Mutating a nanobody against an Acidisoma monooxygenase

The target is an antibiotic biosynthesis monooxygenase from Acidisoma. Its binding site is mostly helical, with a short stretch of loop, and mixes charged side chains with aromatic and aliphatic ones.

Target sequence: MISSTTILRAKPGYEGAIREALLDLAEFVQSEETETVDFRILADEQDKAIFTLLGRFTSRAALDLHLNSGVMERFLWGAKSMLDGPMTLSMGEEIFAKPATR

Starting nanobody (VHH): QVQLVESGGGLVQVGGSLRLSCVVSGSDFSPALIGWYRQAPGKRREMVADILPDGDTFYAGSVKGRFTISRDNAKKTSYLQMNNVKPEDTGVYYCRLYYRYSYWGQGTQVTVSS

A model of the two together, with the target as the first chain:
């Protein structure tokens, strides 16, 4: 199980547009990425410009499919006009995860 | 209040050409990303083309080489030039503005007849 964390900062005034673009990405992940077992988008509690994406993937291949999907390519291409600086991406093998209840 | 008004839709024969327009009011236009989407009956709305403030473009594979998106910042207008149209291009075409928020137009119908 491999997990990714991505942190984005929207330019001032673009917070809503980034949110909508992220929800477009989430719709694709939910409907098409069978090997993405968990995908979460967080609006930061203190800074409305910050969004965090959390993904859990069954394998490196599943992560690569997610990162190289057409919808991801389109998101990253469009985001360069709406983001304030570069994204932060961290990936790691899970060394512990508490199972969801149910 | 932000409004996006599409026009230029109609009936076009297979292999023909049509130009759609999207006029934006109530928002800054120059810093915005503009997108064109389409929806065929019984299908999901799909991305067709996007254009960045700097003029860089992105196309769906199904229209690449046939459609051209452009923008005129002075007129707050985006254009979608549709060439060599196919029956599968039939649908309602919407423009979308990404700026402070994401906004949609009402759509314009394009019908490709054989």
């Amino acid at each position: 199980m491999i997990s990714s964390t991505t942190i984005l900062r929207a330019k001032p005034g673009y917070e809503g547009a980034i949110r909508e673009a992220l929800l477009d990405l989430a719709e694709f992940v939910q409907s098409e990425e069978t090997e993405t077992v968990d995908f979460r988008i967080l609006a930061d509690e203190q800074d409305k410009a910050i969004f965090t994406l959390l993904g859990r993937f069954t394998s490196r291949a599943a992560l690569d499919l997610h990162l190289n999907s057409g919808v991801m390519e389109r998101f990253l291409w469009g985001a360069k006009s709406m983001l304030d600086g570069p994204m932060t991406l961290s990936m790691g093998e899970e060394i512990f995860a508490k199972p969801a209840t149910r | 209040q932000v409004q996006l008004v599409e026009s230029g839709g109609g009936l076009v024969q297979v292999g023909g050409s049509l130009r759609l327009s999207c006029v934006v009011s109530g928002s800054d236009f120059s810093p915005a990303l503009i997108g064109w989407y389409r929806q065929a009956p019984g299908k999901r709305r799909e991305m067709v083309a996007d254009i960045l403030p700097d003029g860089d473009t992105f196309y769906a594979g199904s229209v690449k080489g046939r459609f051209t998106i452009s923008r005129d910042n002075a007129k707050k207008t985006s254009y979608l030039q549709m060439n060599n149209v196919k029956p599968e291009d039939t649908g309602v075409y919407y423009c979308r503005l990404y700026y402070r928020y994401s906004y949609w137009g009402q759509g314009t119908q394009v019908t490709v007849s054989s």

All structures and binding effects here are computed, and none has been tested by experiment. Residues are numbered sequentially along each chain, not by an antibody scheme. Each round mutates the working design, the best nanobody so far.

1. What happens when CDR3 takes Tyr99 to Trp and Arg100 to Tyr? Predicted affinity decreases, and the starting sequence remains the working design. Tyr99 rests against the target's Tyr14, while Arg100 forms a backbone-to-backbone hydrogen bond with the target's Ala17. The variant has no reliable placement, so its contacts are unknown.

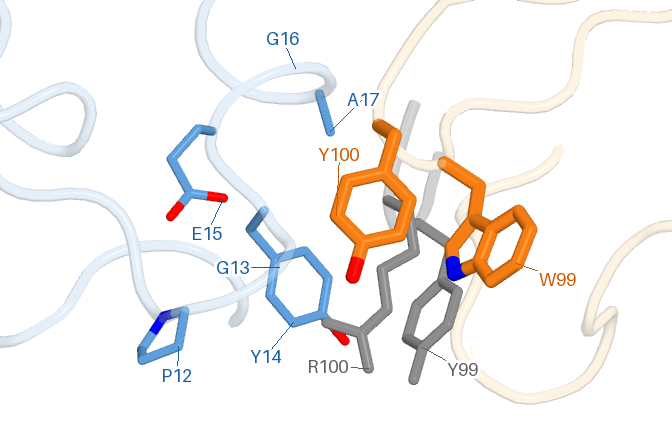
Tyr99 to Trp and Arg100 to Tyr near target Tyr14 and Ala17, with old side chains gray, new ones orange and target residues blue. Dashes in these pictures mark polar contacts in a single prediction; the description keeps to bonds found in a majority of the models.

2. How does Leu33 to Ile in CDR1 fare? Computed binding goes down, so Leu stays. Branching closer to the backbone, Ile trades contact with the target's Gly78 for Met82. Elsewhere, binder Arg44 gains a salt bridge to target Glu32, but binder Arg96 approaches target Arg74, and that repulsion may contribute to the loss.

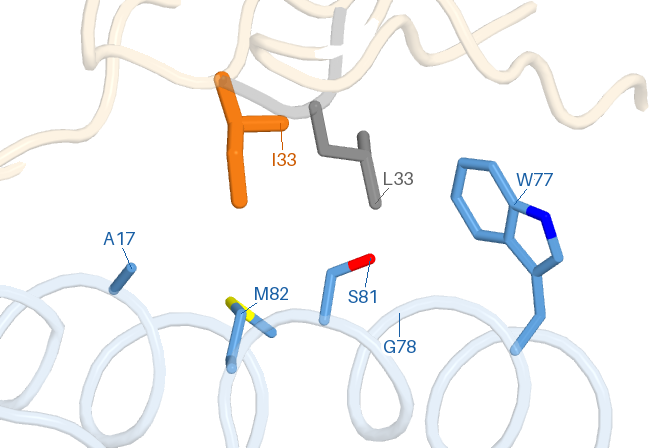
Leu33 to Ile beside target Gly78 and Met82.

3. What about Leu52 to Gln with Thr57 to Ser, both in CDR2? Predicted affinity is about the same, and neither is kept. Leu52 lies against the target's Trp77 and Lys80. Gln loses Lys80 but still touches Trp77, adding hydrogen bonds to its backbone and to target Ser81, perhaps an even trade. Position 57 stays marginal, and binder Ser102 gains a hydrogen bond to target Glu20.

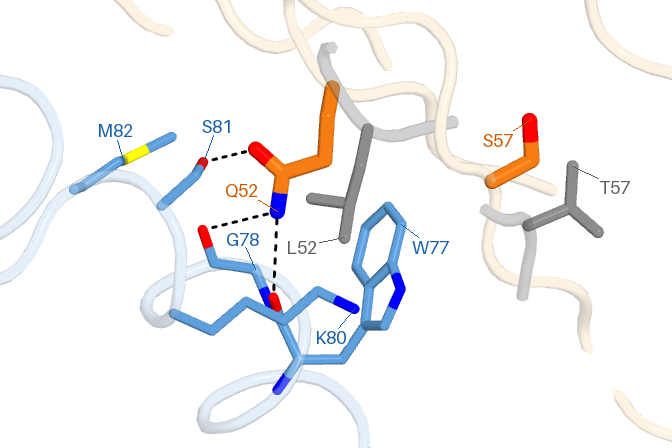
Leu52 to Gln and Thr57 to Ser near target Trp77, Lys80 and Ser81.

4. What follows from Pro31 to His, Leu52 to Ile and Phe58 to Asn? The variant is far less likely to bind, by the model, and its position is uncertain. In the working design, Pro31 in CDR1 hydrogen-bonds through its backbone to target Tyr14, and Phe58 in CDR2 covers target Glu73, Arg74 and Trp77. Losing that ring is a plausible cause, though it is not isolated.

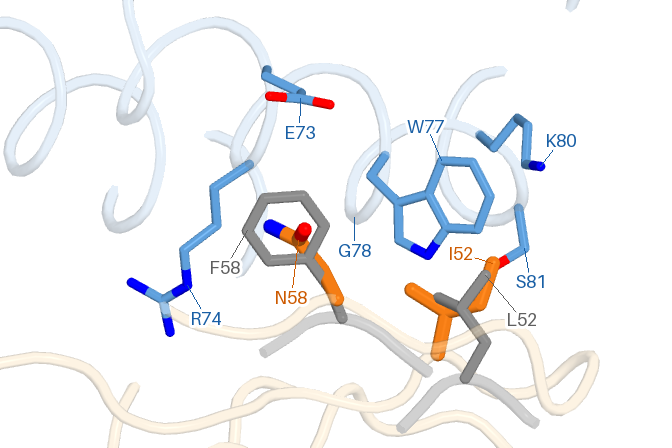
Leu52 to Ile and Phe58 to Asn near target Glu73, Arg74 and Trp77.

5. What does Asp50 to Val do alone? Computed binding goes down sharply, leaving no dependable complex. This CDR2 aspartate forms a salt bridge with the target's Arg74 and touches its Trp77. Valine cannot pair with arginine, which suggests that the charge matters.

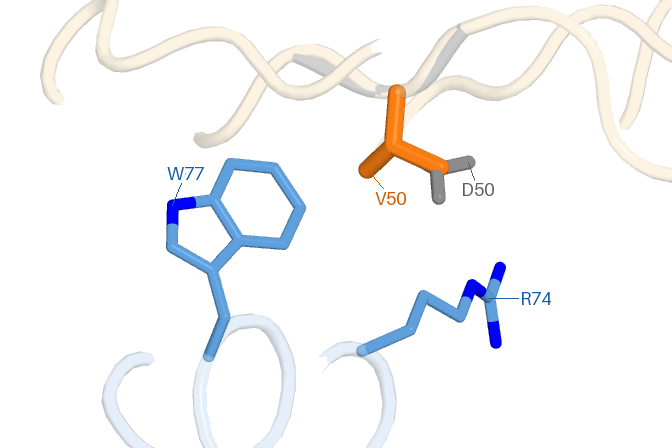
Asp50 to Val, laid onto the earlier pose, by target Arg74 and Trp77.

6. How do Leu33 to Thr, Ile51 to Met and Phe58 to Tyr combine? The predicted effect is strongly negative. Ile51 only grazes target Trp77, whereas the other mutations put hydroxyl groups at nonpolar positions facing target Gly78 and Trp77. Those may be hard to bury, but no trustworthy structure emerges to show it.

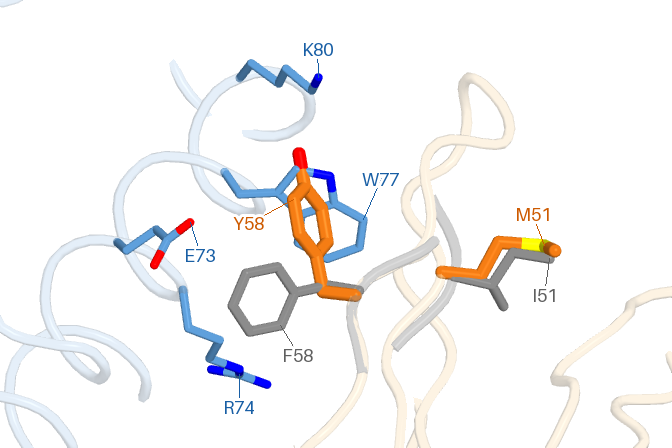
Phe58 to Tyr and Ile51 to Met, laid onto the earlier pose, near target Arg74 and Trp77.

7. And Arg100 to Tyr by itself? Predicted affinity decreases, and the binding geometry becomes unclear. Tyrosine could in principle keep the backbone bond to target Ala17, so that contact does not explain the loss. This mutation may account for some of round 1's decline.

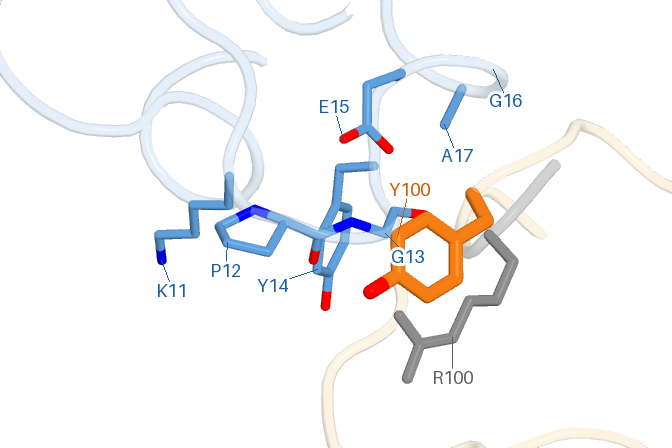
Arg100 to Tyr, laid onto the earlier pose, along target Lys11 through Ala17.

8. What if Leu52 to Gln accompanies Tyr99 to Phe? Computed binding holds roughly level, and the working design stands. Gln again hydrogen-bonds to the target's Trp77 backbone and Ser81, while binder Leu33 gains contact with that tryptophan. Phe99 still meets target Tyr14, suggesting that the lost hydroxyl contributes little.

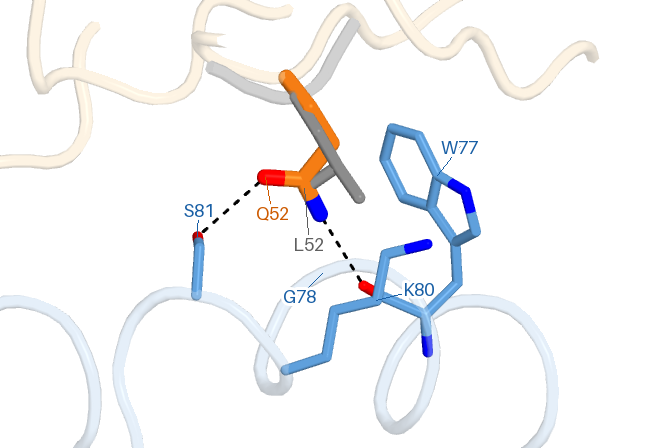
Leu52 to Gln beside target Trp77, Lys80 and Ser81.

9. What comes of Pro31 to Met with Arg96 to Asn? By the model, this nanobody is much less likely to bind and cannot be placed with confidence. Arg96 in CDR3 forms a salt bridge with target Asp24, which short, neutral Asn cannot replace. Removing proline may also loosen CDR1.

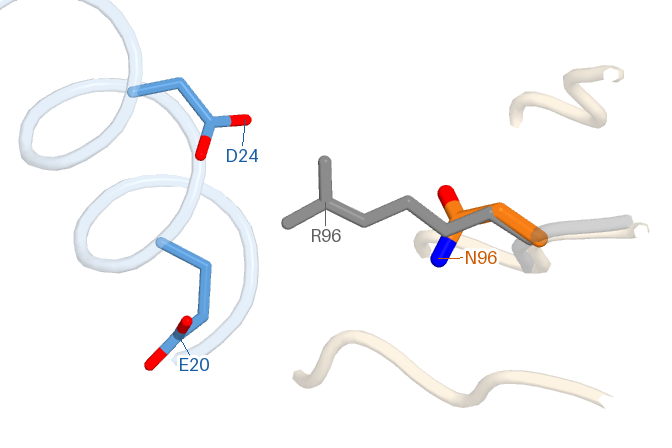
Arg96 to Asn, laid onto the earlier pose, by target Glu20 and Asp24.

10. How about Leu52 to Asp, Asp56 to Ser and Tyr99 to Arg? The predicted effect is negative, with the new contacts unresolved. Asp56 in CDR2 hydrogen-bonds to the target's Trp77 and forms a salt bridge with its Lys80. Losing that bridge could matter, as could adding charges where Leu52 and Tyr99 meet aromatic residues.

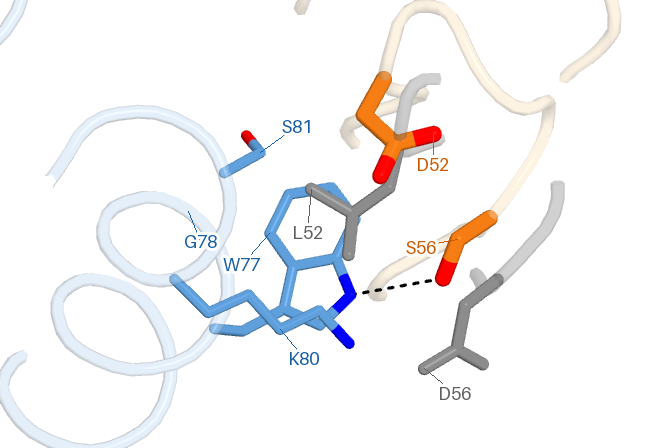
Leu52 to Asp and Asp56 to Ser near target Trp77 and Lys80.

11. Where do Pro31 to Asn, Ile51 to Met and Thr57 to Lys lead? Computed binding goes down, without a well-defined complex. Positions 51 and 57 hardly reach the target, and Pro31 bonds to target Tyr14 through its backbone, so the contacts offer no clear explanation.

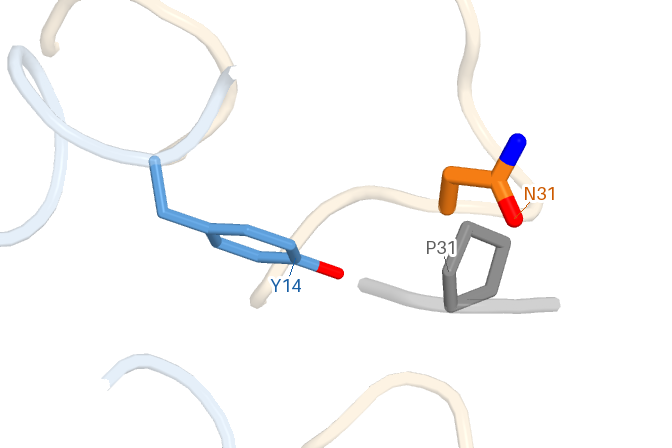
Pro31 to Asn beside target Tyr14.

12. What is the effect of Leu52 to Met with Phe58 to Glu? Predicted affinity decreases greatly, and the model settles on no firm arrangement. Met remains hydrophobic, but Glu replaces an aromatic ring with a negative charge near the target's Glu73. Lost packing and repulsion are possible causes, though the mutations are not separated.

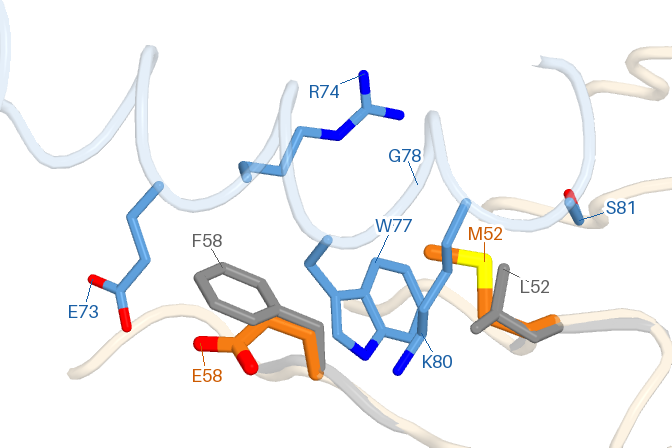
Phe58 to Glu and Leu52 to Met, laid onto the earlier pose, near target Glu73, Arg74 and Trp77.

13. How do Leu33 to Ile, Leu52 to Ala and Tyr101 to Asp fare together? Predicted affinity increases, and all three enter the working design. Ile33 now touches the target's Trp77, Gly78, Ser81 and Met82, while Ala52 keeps Trp77 and releases Lys80. Since Ile33 alone is unfavorable, the smaller Ala52 may be making room for it. In CDR3, Asp101 replaces a peripheral tyrosine and sits near the like-charged target Glu20, an unlikely source of gain.

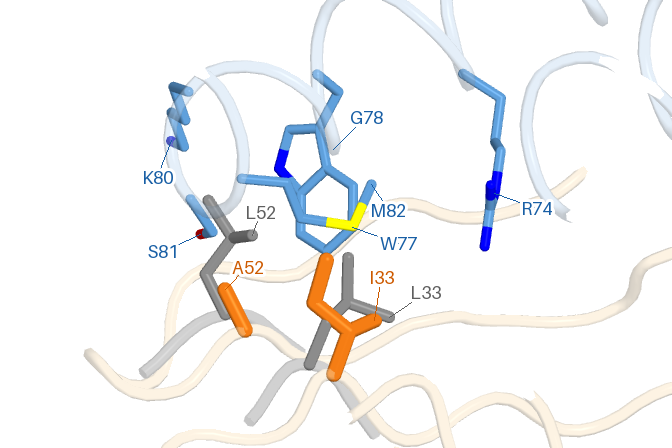
Leu33 to Ile and Leu52 to Ala near target Trp77, Gly78, Ser81 and Met82.

14. What does Asp50 to Ile do in this setting? The predicted effect is strongly negative, and no convincing placement remains. As with valine, a hydrophobic side chain removes the charge that pairs with target Arg74, strengthening the case for that salt bridge.

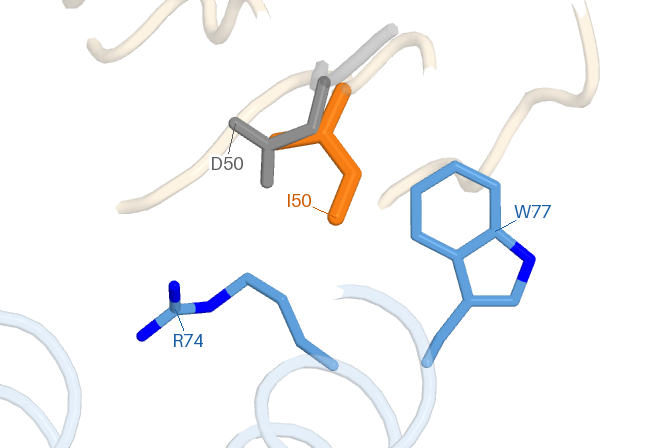
Asp50 to Ile beside target Arg74 and Trp77.

15. What happens with Tyr99 to Met? Computed binding goes down, and the mutation is dropped. Met99 makes a backbone hydrogen bond with target Ala17 but gives up packing against target Tyr14, and binder Ile33 loses target Ser81. These shifts do not establish a cause.

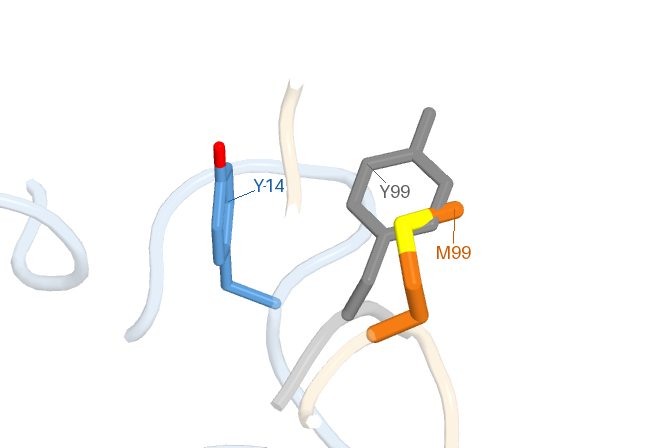
Tyr99 to Met beside target Tyr14.

16. What about Tyr98 to Trp with Tyr99 to Ala? The variant is more likely to bind, by the model, and becomes the working design. Trp98 keeps contact with the target's Ala21 and Arg74 and adds Glu20, while giving up tyrosine's hydrogen bonds to Asp24 and Arg74. Its broader ring may compensate. Ala99 only brushes target Tyr14, and binder Ile33 again loses target Ser81, so those losses alone seem unable to explain round 15.

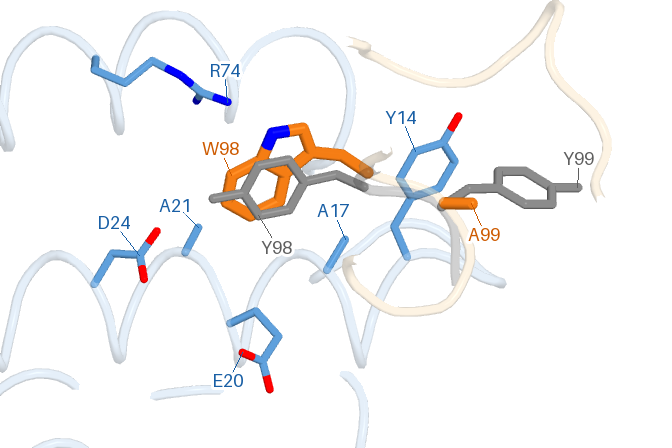
Tyr98 to Trp and Tyr99 to Ala near target Tyr14, Glu20, Ala21 and Arg74.

17. What do Pro31 to Gly, Arg100 to Asn and Ser102 to Ala bring? The predicted effect is roughly neutral, and none is adopted. Gly31 makes a backbone bond to target Tyr14, which Pro31 now scarcely touches. The backbone bond at position 100 moves from target Ala17 to Gly16, and Ala102 still meets target Glu20. These contacts seem to tolerate some side-chain variation.

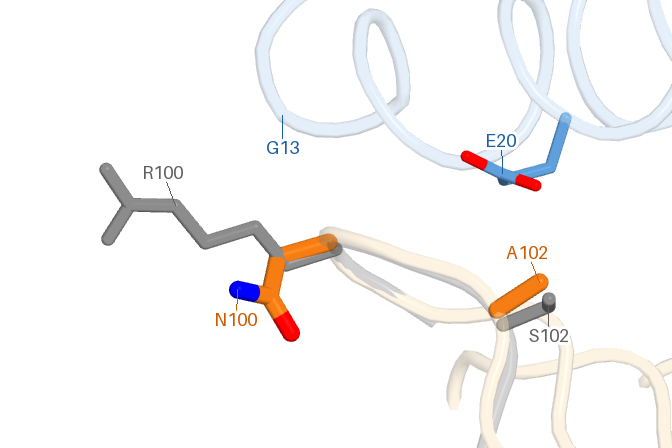
Arg100 to Asn and Ser102 to Ala near target Gly13 and Glu20.

18. How does Asp101 to Thr fare? Computed binding goes up, and the mutation is kept. Asp101 only skims the target's Gly16 and Ala17, whereas Thr sits against Gly16. Closer packing and the removal of a negative charge near target Glu20 may both help.

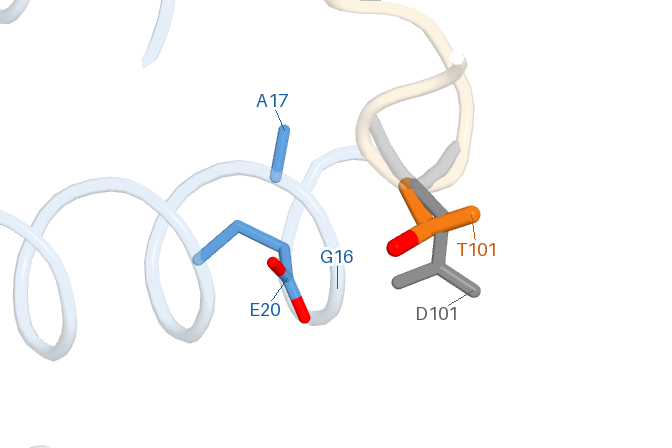
Asp101 to Thr beside target Gly16, Ala17 and Glu20.

The best design is that of round 18, carrying Leu33 to Ile, Leu52 to Ala, Tyr98 to Trp, Tyr99 to Ala and Tyr101 to Thr. Its computed binding is far above that of the start, and its interface is confidently modeled.

Final sequence: QVQLVESGGGLVQVGGSLRLSCVVSGSDFSPAIIGWYRQAPGKRREMVADIAPDGDTFYAGSVKGRFTISRDNAKKTSYLQMNNVKPEDTGVYYCRLWARTSYWGQGTQVTVSS

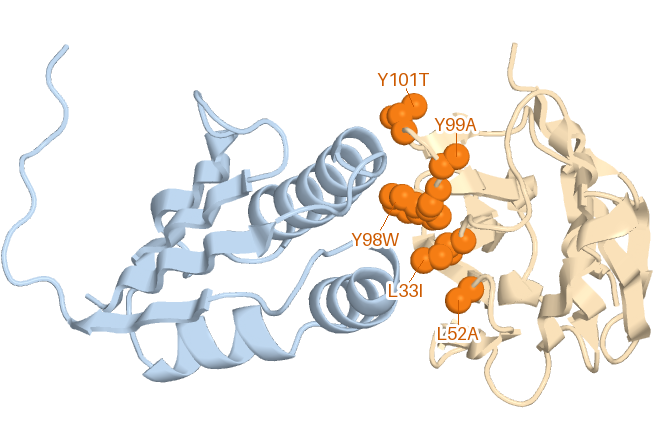
The final complex, with the target pale blue, the binder pale orange and side chains that differ from the start as orange spheres.

Against this target, the predictions favor complementary charges: binder Asp50 with target Arg74, Asp56 with target Lys80, and Arg96 with target Glu20 and Asp24. Of these, only Asp50 is tested alone. Around the target's Trp77, they favor aromatic Phe58 and branched Ile33 in the company of a small Ala52. In CDR3, they favor a broad Trp98 against target Glu20 and Ala21, paired with Ala99, along with backbone bonds from Arg100 and a neutral Thr101 against target Gly16.

The predictions argue against hydrophobic replacements for Asp50, Tyr at 100, Met at 99, and Ile33 introduced on its own. Every combination that replaces Phe58 or Arg96 also fares much worse, while extra hydrogen bonds from Gln52 bring no clear predicted gain.